# A two-helix minibinder on the M subunit of a bacterial restriction-modification system

Picture the surface first: a patch built mostly from target helices, greasy and aromatic through the middle, with lysines on one flank and a cluster of aspartates on another. It belongs to the N-terminal domain of a type I restriction-modification system subunit M from Bacteria, part of the machinery that methylates DNA. The binder is a 68-residue minibinder that lays two helices across this patch. The structures and the binding outcomes in this talk were all computed, not measured.

Target sequence: MITSEEIKRRLWDGANNLRGTMDASRYKDYMLGLMFYKFLSDKTLQTFKETAGLPDEANVLEEYRKAHEEYGEELETMIQQVLGYHVTPDHLYQTWEEDIENGDFELSEVMDSLNAFERSIAATDDSGDFKGLFSSSVIDLTNTALGSDLNKRSKNIRDLIGLFADLNMVDLQNGDVLGMPTNI

Starting binder sequence: MEDKEIDDRFEKVIDKLMDKVDKLYDLLKGEADNDDDTDADELLEIIGEIPDLFEEFFELFRERRRRR

In silico complex, binder last:
Amino acid sequence: MITSEEIKRRLWDGANNLRGTMDASRYKDYMLGLMFYKFLSDKTLQTFKETAGLPDEANVLEEYRKAHEEYGEELETMIQQVLGYHVTPDHLYQTWEEDIENGDFELSEVMDSLNAFERSIAATDDSGDFKGLFSSSVIDLTNTALGSDLNKRSKNIRDLIGLFADLNMVDLQNGDVLGMPTNI
Amino acid sequence: MEDKEIDDRFEKVIDKLMDKVDKLYDLLKGEADNDDDTDADELLEIIGEIPDLFEEFFELFRERRRRR
């Protein structure tokens, strides 16, 4: 369980790495969209953990990958019935994090993931409800607000993805952060 | 509960989310220069509120789905 002091330190360290590297225009839209997608991904893994009855010490991401290889669309349908959307293992925020660490990350992974998410919602005719949470700029990764060239854009989006990597949105929602001030 | 009322509630949640993201951006961009304990506590409060707003958004999404 991550502590509130560690969250503060990691966010400040991440912000310092971003300082001076990204123009201010549209940065807020990318933050909102990426935080929301982190929430979608964290919720997907938590839903799978609960549905599969996994113990607390399980590697949920690895078990989700194994289950998806075995069950495919049956698993996707089950997740979608609980959440109203689904995120396959290849499109998880956590998979972006792994690809960044391994040097395998490509910007198209973000676009592919968001497009797949939108398709999962469009099948239920509810895609309009999410329009306000995704910036059109997340789909347009050629936007110079992210950087003046491809290398800068890729670095800025990787840094932004990394900013939220240590933030488990479900743990925050449940108050599972040690040392979180309850009196503030 | 009509689609218009649900649409109004979605808009309010999105407005709150944008307000929180604006404050988060200002804290992160402004500023290593202002890294005293007060700013860090504000950062943590904002970060803790955002998932609750995302969940409220999903409750509205599930509410609309249940009515169809």

In the starting model, the binder's F54, F57 and F58 sat among the target's F36, F39 and F130. Its D41 paired with the target's K8, and its R64 and R68 faced the target's D129 and D126. This design was the first baseline.

## 1. I50→W + E55→D

Both positions lie on the binder's second helix. I50 rested against the target's M35, while E55 formed a salt bridge with K43 and a hydrogen bond with Q173. With both substitutions in place, the modelled interaction got weaker, and the baseline stayed. W50 reached L32 as well as M35, and D55 kept the K43 salt bridge but lost Q173. Aspartate's shorter side chain may explain that lost contact, though the pair can't be separated.

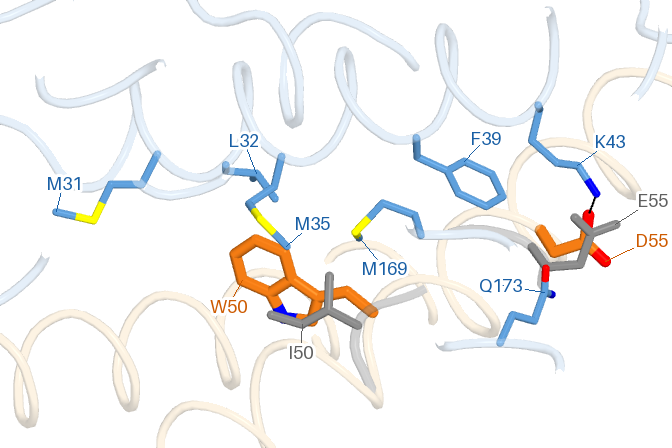
Close-up of I50→W and E55→D, old side chains gray and new ones orange, near the target's M35, K43 and Q173 in blue. The close-ups each come from a single predicted structure, whose polar contacts are dashed; some don't hold up in repeat predictions, and the text doesn't count them.

## 2. M18→I + L43→M + R64→P + R68→F

M18, on helix 1, only grazed the target's D29 and L32. On helix 2, L43 touched L11 and W12, and R64 had a salt bridge with D129. R68, at the tail, had one with D126. This variant was far less likely to bind, by the model, so the baseline stood. M43 kept W12 but lost L11, and the other three new residues held no lasting contact. Losing two positive charges opposite aspartates probably hurt, but four changes arrived together.

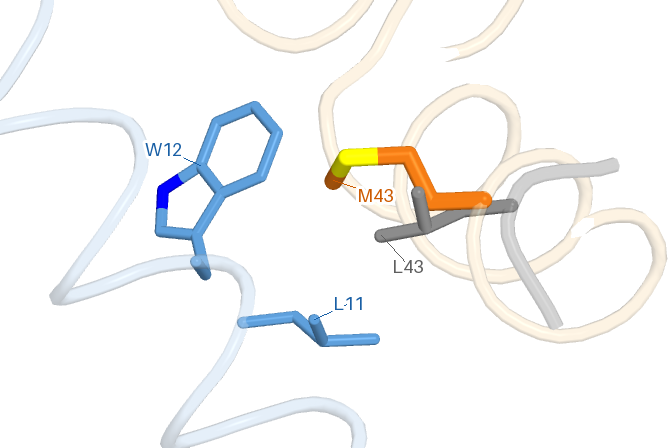
Close-up of L43→M beside the target's L11 and W12.

## 3. I14→T + L24→M

Both residues sit on helix 1. I14 lay against the target's G132 and L133, and L24 against M31 and M35. The pair was predicted to be harmless: the variant came out level with the baseline, which was kept. T14 let go of its patch, while M24 held both methionines and added F164. That extra contact may have offset what the smaller, more polar threonine gave up.

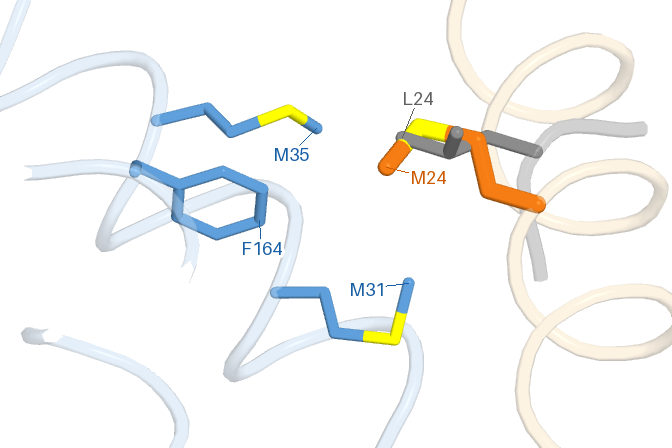
Close-up of L24→M with the target's M31, M35 and F164.

## 4. L17→R + E45→D

L17, on helix 1, made slight contact with the target's L32 and L133; E45, on helix 2, touched nothing. The variant underperformed in silico, and the baseline was unchanged. R17 lay along L32 and hydrogen-bonded to the backbone of G132, D45 stayed idle, and elsewhere the binder's L44 lost S4 and I7. A charged side chain may fit poorly beside those leucines, despite its new hydrogen bond.

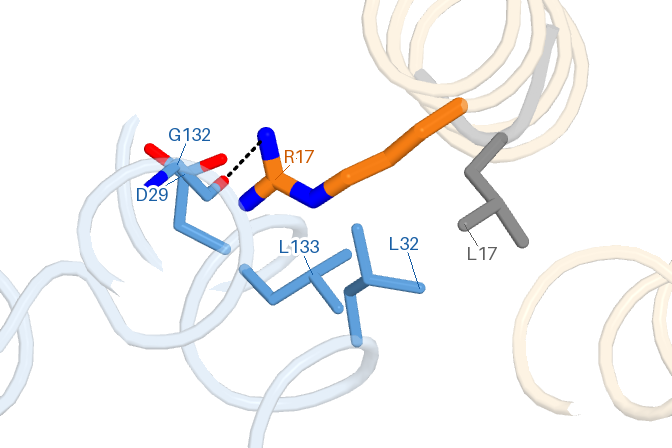
Close-up of L17→R near the target's D29, L32, G132 and L133.

## 5. I14→L + M18→V + L28→H + A40→F

Three of these are on helix 1: I14 against the target's G132 and L133, M18 lightly on D29 and L32, and L28 on A15. A40, opening helix 2, touched W12. The set was predicted to be very harmful, and the baseline remained. The model could not place this variant reliably, so there are no new contacts to interpret, and the cause stays open.

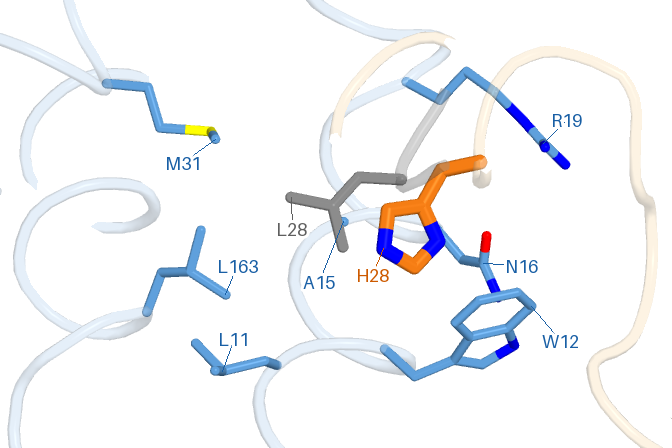
Close-up of L28→H around the target's W12, A15, M31 and L163.

## 6. Y25→W + E45→M + F54→V + R68→L

Y25, on helix 1, touched the target's Y27, K28 and M31. On helix 2, F54 lay against L32, M35, F36 and F39, and E45 was idle. R68 still paired with D126. By the model, this variant was less likely to bind than the baseline, which held. W25 gained A24 but lost M31, M45 found no partner, V54 kept only F36 and F39, and L68 lost its salt bridge. Valine's smaller size probably cost some greasy contact, though the blame is shared.

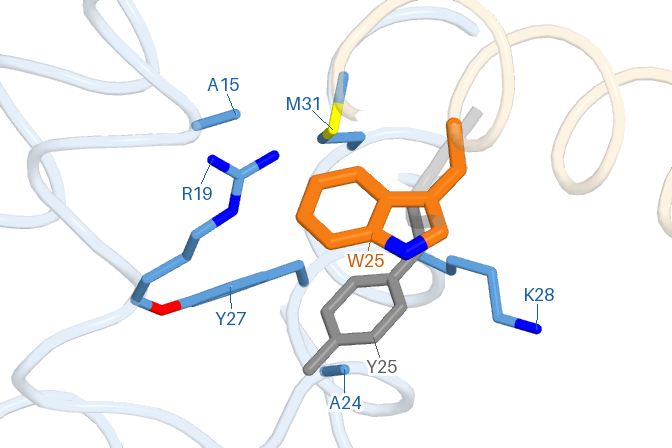
Close-up of Y25→W near the target's A24, Y27, K28 and M31.

## 7. M18→L + A32→D

M18 still skimmed the target's D29 and L32, and A32, near the end of helix 1, brushed R19. The two substitutions made next to no predicted difference, and the baseline stayed. L18 settled on L32, while D32 found no partner. Both old contacts were slight, which may be why little changed.

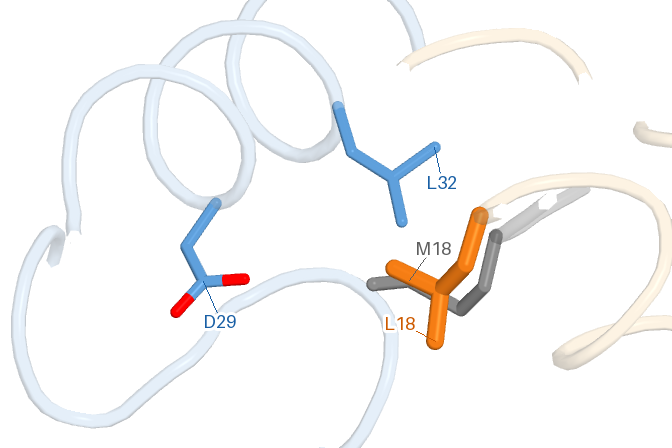
Close-up of M18→L with the target's D29 and L32.

## 8. D52→S + E55→Q

Back on helix 2, D52 lightly met the target's Q173, and E55 held K43 and Q173. This time the modelled interaction got stronger, and the variant became the new baseline. S52 kept its light touch. Q55 hydrogen-bonded to K43, stayed on Q173 and added F39. An uncharged amide apparently served here at least as well as a full charge, but the contacts only partly explain the gain.

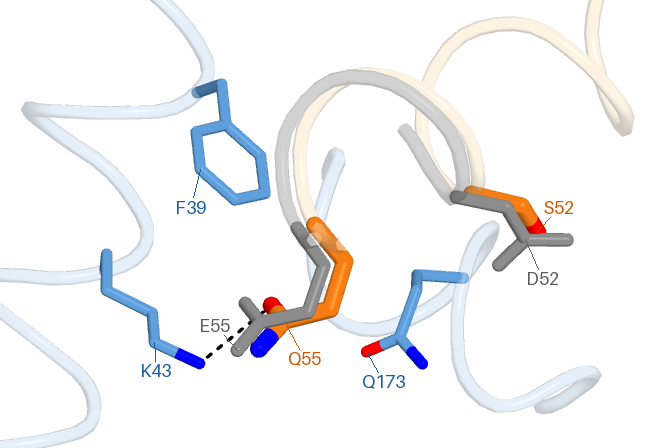
Close-up of D52→S and E55→Q near the target's F39, K43 and Q173.

## 9. Y25→Q + L28→F + K29→E + S52→V

In the new baseline, Y25 touched the target's M22, Y27, K28 and M31 and hydrogen-bonded to the backbone of M22. L28 met L11 and A15, K29 had a salt bridge with D23, and S52 grazed Q173. The variant matched the baseline in silico without displacing it. Q25 hydrogen-bonded to the backbone of A24 and K28, F28 spread over A15, Y27, M31 and L163, E29 lost its salt bridge, and V52 sat on Q173. The larger F28 may have made up for losses beside it.

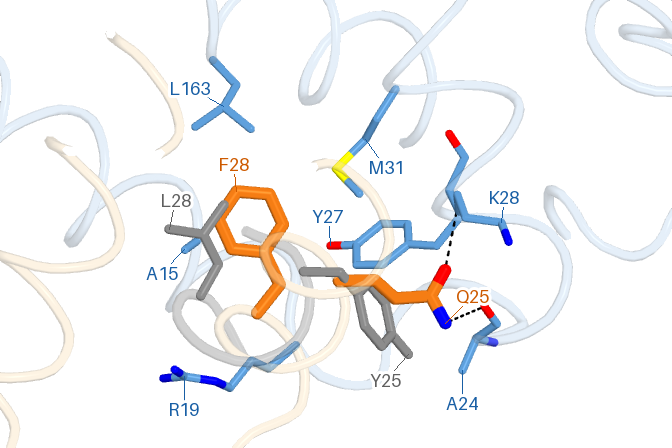
Close-up of Y25→Q and L28→F near the target's A15, Y27, K28, M31 and L163.

## 10. E31→L + F61→Y

E31, late in helix 1, scarcely met the target's W12. F61, on helix 2, covered G84, D126 and F130. The variant outperformed the baseline in silico and replaced it. L31 now touched W12 and A15, and Y61 stayed on G84 and F130 while hydrogen-bonding to the backbone of G84. A greasy leucine suits W12 better than a charge does, and tyrosine keeps the ring while adding a hydroxyl; either could underlie the gain.

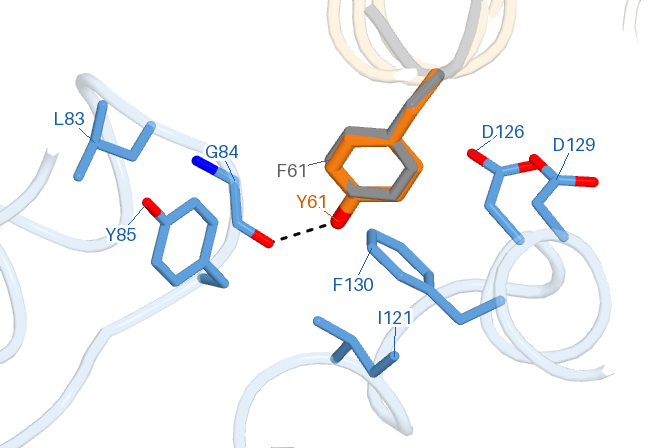
Close-up of F61→Y with the target's G84, D126, D129 and F130.

## 11. F10→W + L17→N

Both lie on helix 1: F10 against the target's D129, L17 lightly on L32 and L133. The pair was predicted to be severely harmful, and the baseline was retained. W10 kept D129 and even hydrogen-bonded to its backbone, while N17 touched L32. Those contacts don't account for so large a drop. Polar asparagine beside leucines may have contributed.

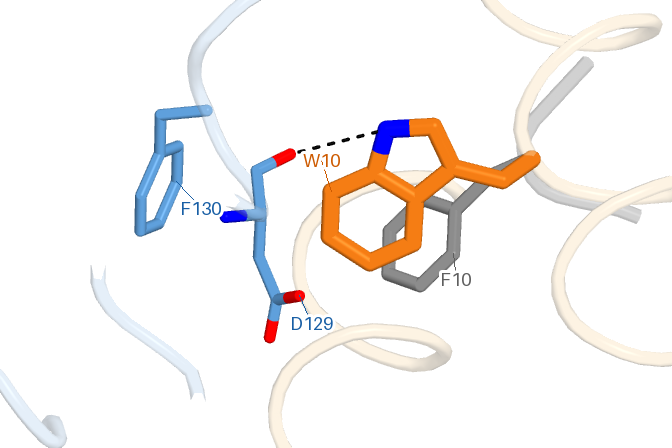
Close-up of F10→W near the target's D129 and F130.

## 12. I6→Y + D15→N + M18→K + R62→Q

On helix 1, I6 and D15 touched nothing and M18 grazed the target's D29 and L32. On helix 2, R62 brushed V82 and L83. Together these substitutions were predicted to be helpful, and the variant became the baseline. Y6 and N15 still made no contact, and K18 only skimmed L32 and G132. Q62 hydrogen-bonded to the backbone of L83, the clearest new contact and a possible source of the gain.

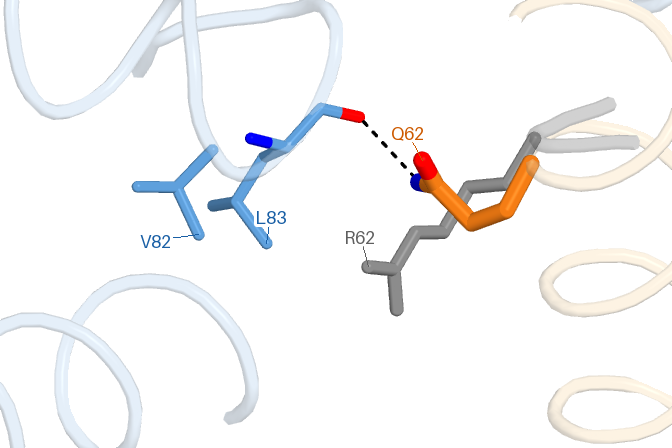
Close-up of R62→Q with the target's V82 and L83.

## 13. V21→A + L28→G + F57→L + Y61→L

V21 lay on the target's K28, M31 and L32, and L28 lightly touched several residues, including A15 and M31. F57 covered F36, F130 and L133, and Y61 met G84, D126, D129 and F130. The modelled interaction became much weaker, leaving the baseline in place. A21 only grazed K28 and L32, G28 touched nothing, L57 kept L133 alone, and L61 lost G84 with its hydrogen bond. All four side chains shrank, which likely thinned the contact.

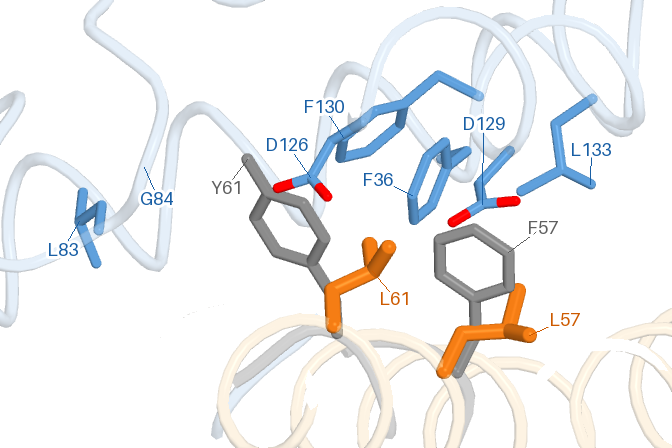
Close-up of F57→L and Y61→L near the target's F36, G84, D129, F130 and L133.

## 14. F57→I + R65→S

F57 again covered the target's F36, F130 and L133. R65, also on helix 2, hydrogen-bonded to the backbone of Q81 and L83 and lay on G84 and D126. Predicted binding hardly moved, and the baseline stayed. I57 kept only F130, while S65 hydrogen-bonded to D126. That bond may have softened the losses.

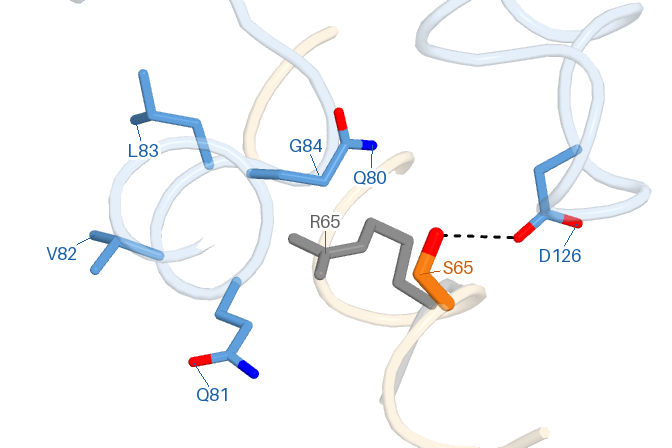
Close-up of R65→S near the target's Q81, L83, G84 and D126.

## 15. D22→Y + S52→W

D22, on helix 1, held the target's K28 in a salt bridge, and S52 skimmed Q173. The variant was about as likely to bind as the baseline, by the model, and was not carried forward. Y22 stayed on K28 and hydrogen-bonded to D29, and W52 touched Q173 and N183. The binder's D26 now paired with K28, perhaps compensating for the lost charge.

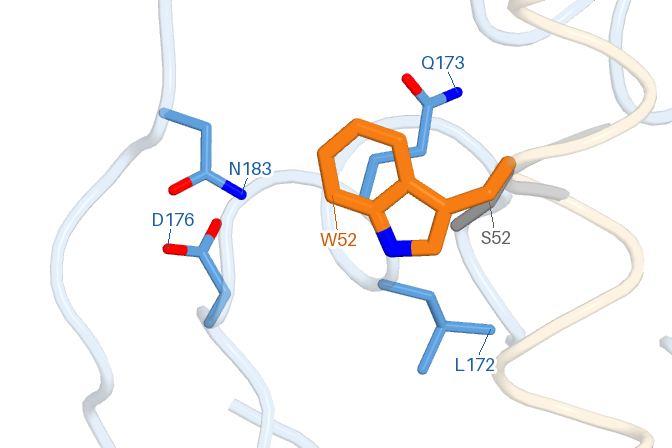
Close-up of S52→W with the target's L172, Q173, D176 and N183.

## 16. L31→V + N34→V

L31 touched the target's W12 and A15, and N34, in the loop between the helices, brushed R19. The model saw no real difference, so the baseline stood. V31 kept W12 but lost A15, and V34 reached W12 too. That second greasy contact may have balanced the smaller V31.

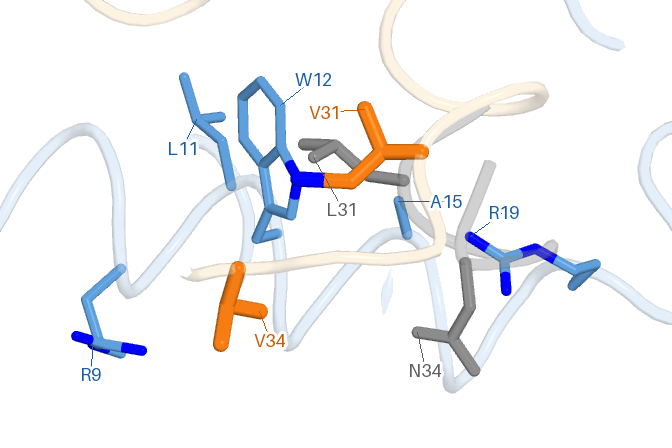
Close-up of L31→V and N34→V near the target's W12, A15 and R19.

## What this target wants from a binder

The best design was therefore the variant from trial 12, predicted to bind far better than the start.

Final binder sequence: MEDKEYDDRFEKVINKLKDKVDKLYDLLKGLADNDDDTDADELLEIIGEIPSLFQEFFELYQERRRRR

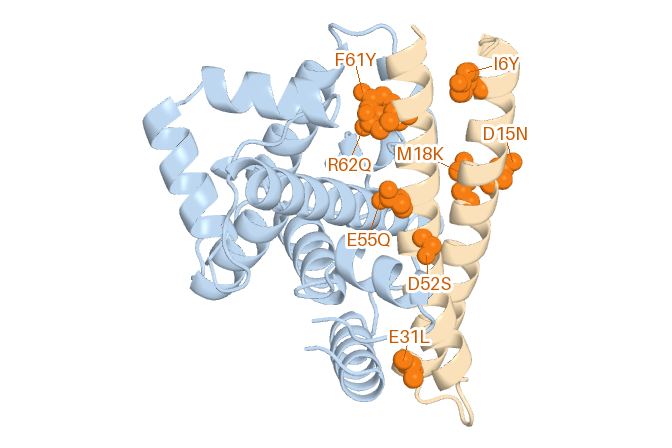
The whole final complex, target pale blue and binder pale orange, with side chains that differ from the start as orange spheres.

The predictions favor a greasy core with polar edges. At the core, F54 lay across L32, M35, F36 and F39, and the set that shrank it lost ground. Position 28 tolerated leucine or phenylalanine, whereas histidine and glycine appeared only in heavily losing sets. Position 17 seems best left as leucine, since arginine and asparagine both came with losses. Position 31 seemed to prefer leucine to glutamate beside W12, with valine an acceptable stand-in.

At the edges, Y61 paired a ring with a hydrogen bond to G84, and Q55 served K43 and Q173. Arginines at 64 and 68 suit the aspartates D129 and D126; variants lacking them fared worse, though always with other changes. R65 looked more replaceable. Position 52 took serine, valine or tryptophan without a predicted loss.

What to avoid, then, is shrinking several core residues at once, putting polar groups at position 17, or stripping positive charge from the aspartate side. Most substitutions traveled in company, so these remain leanings of the model, not proven rules.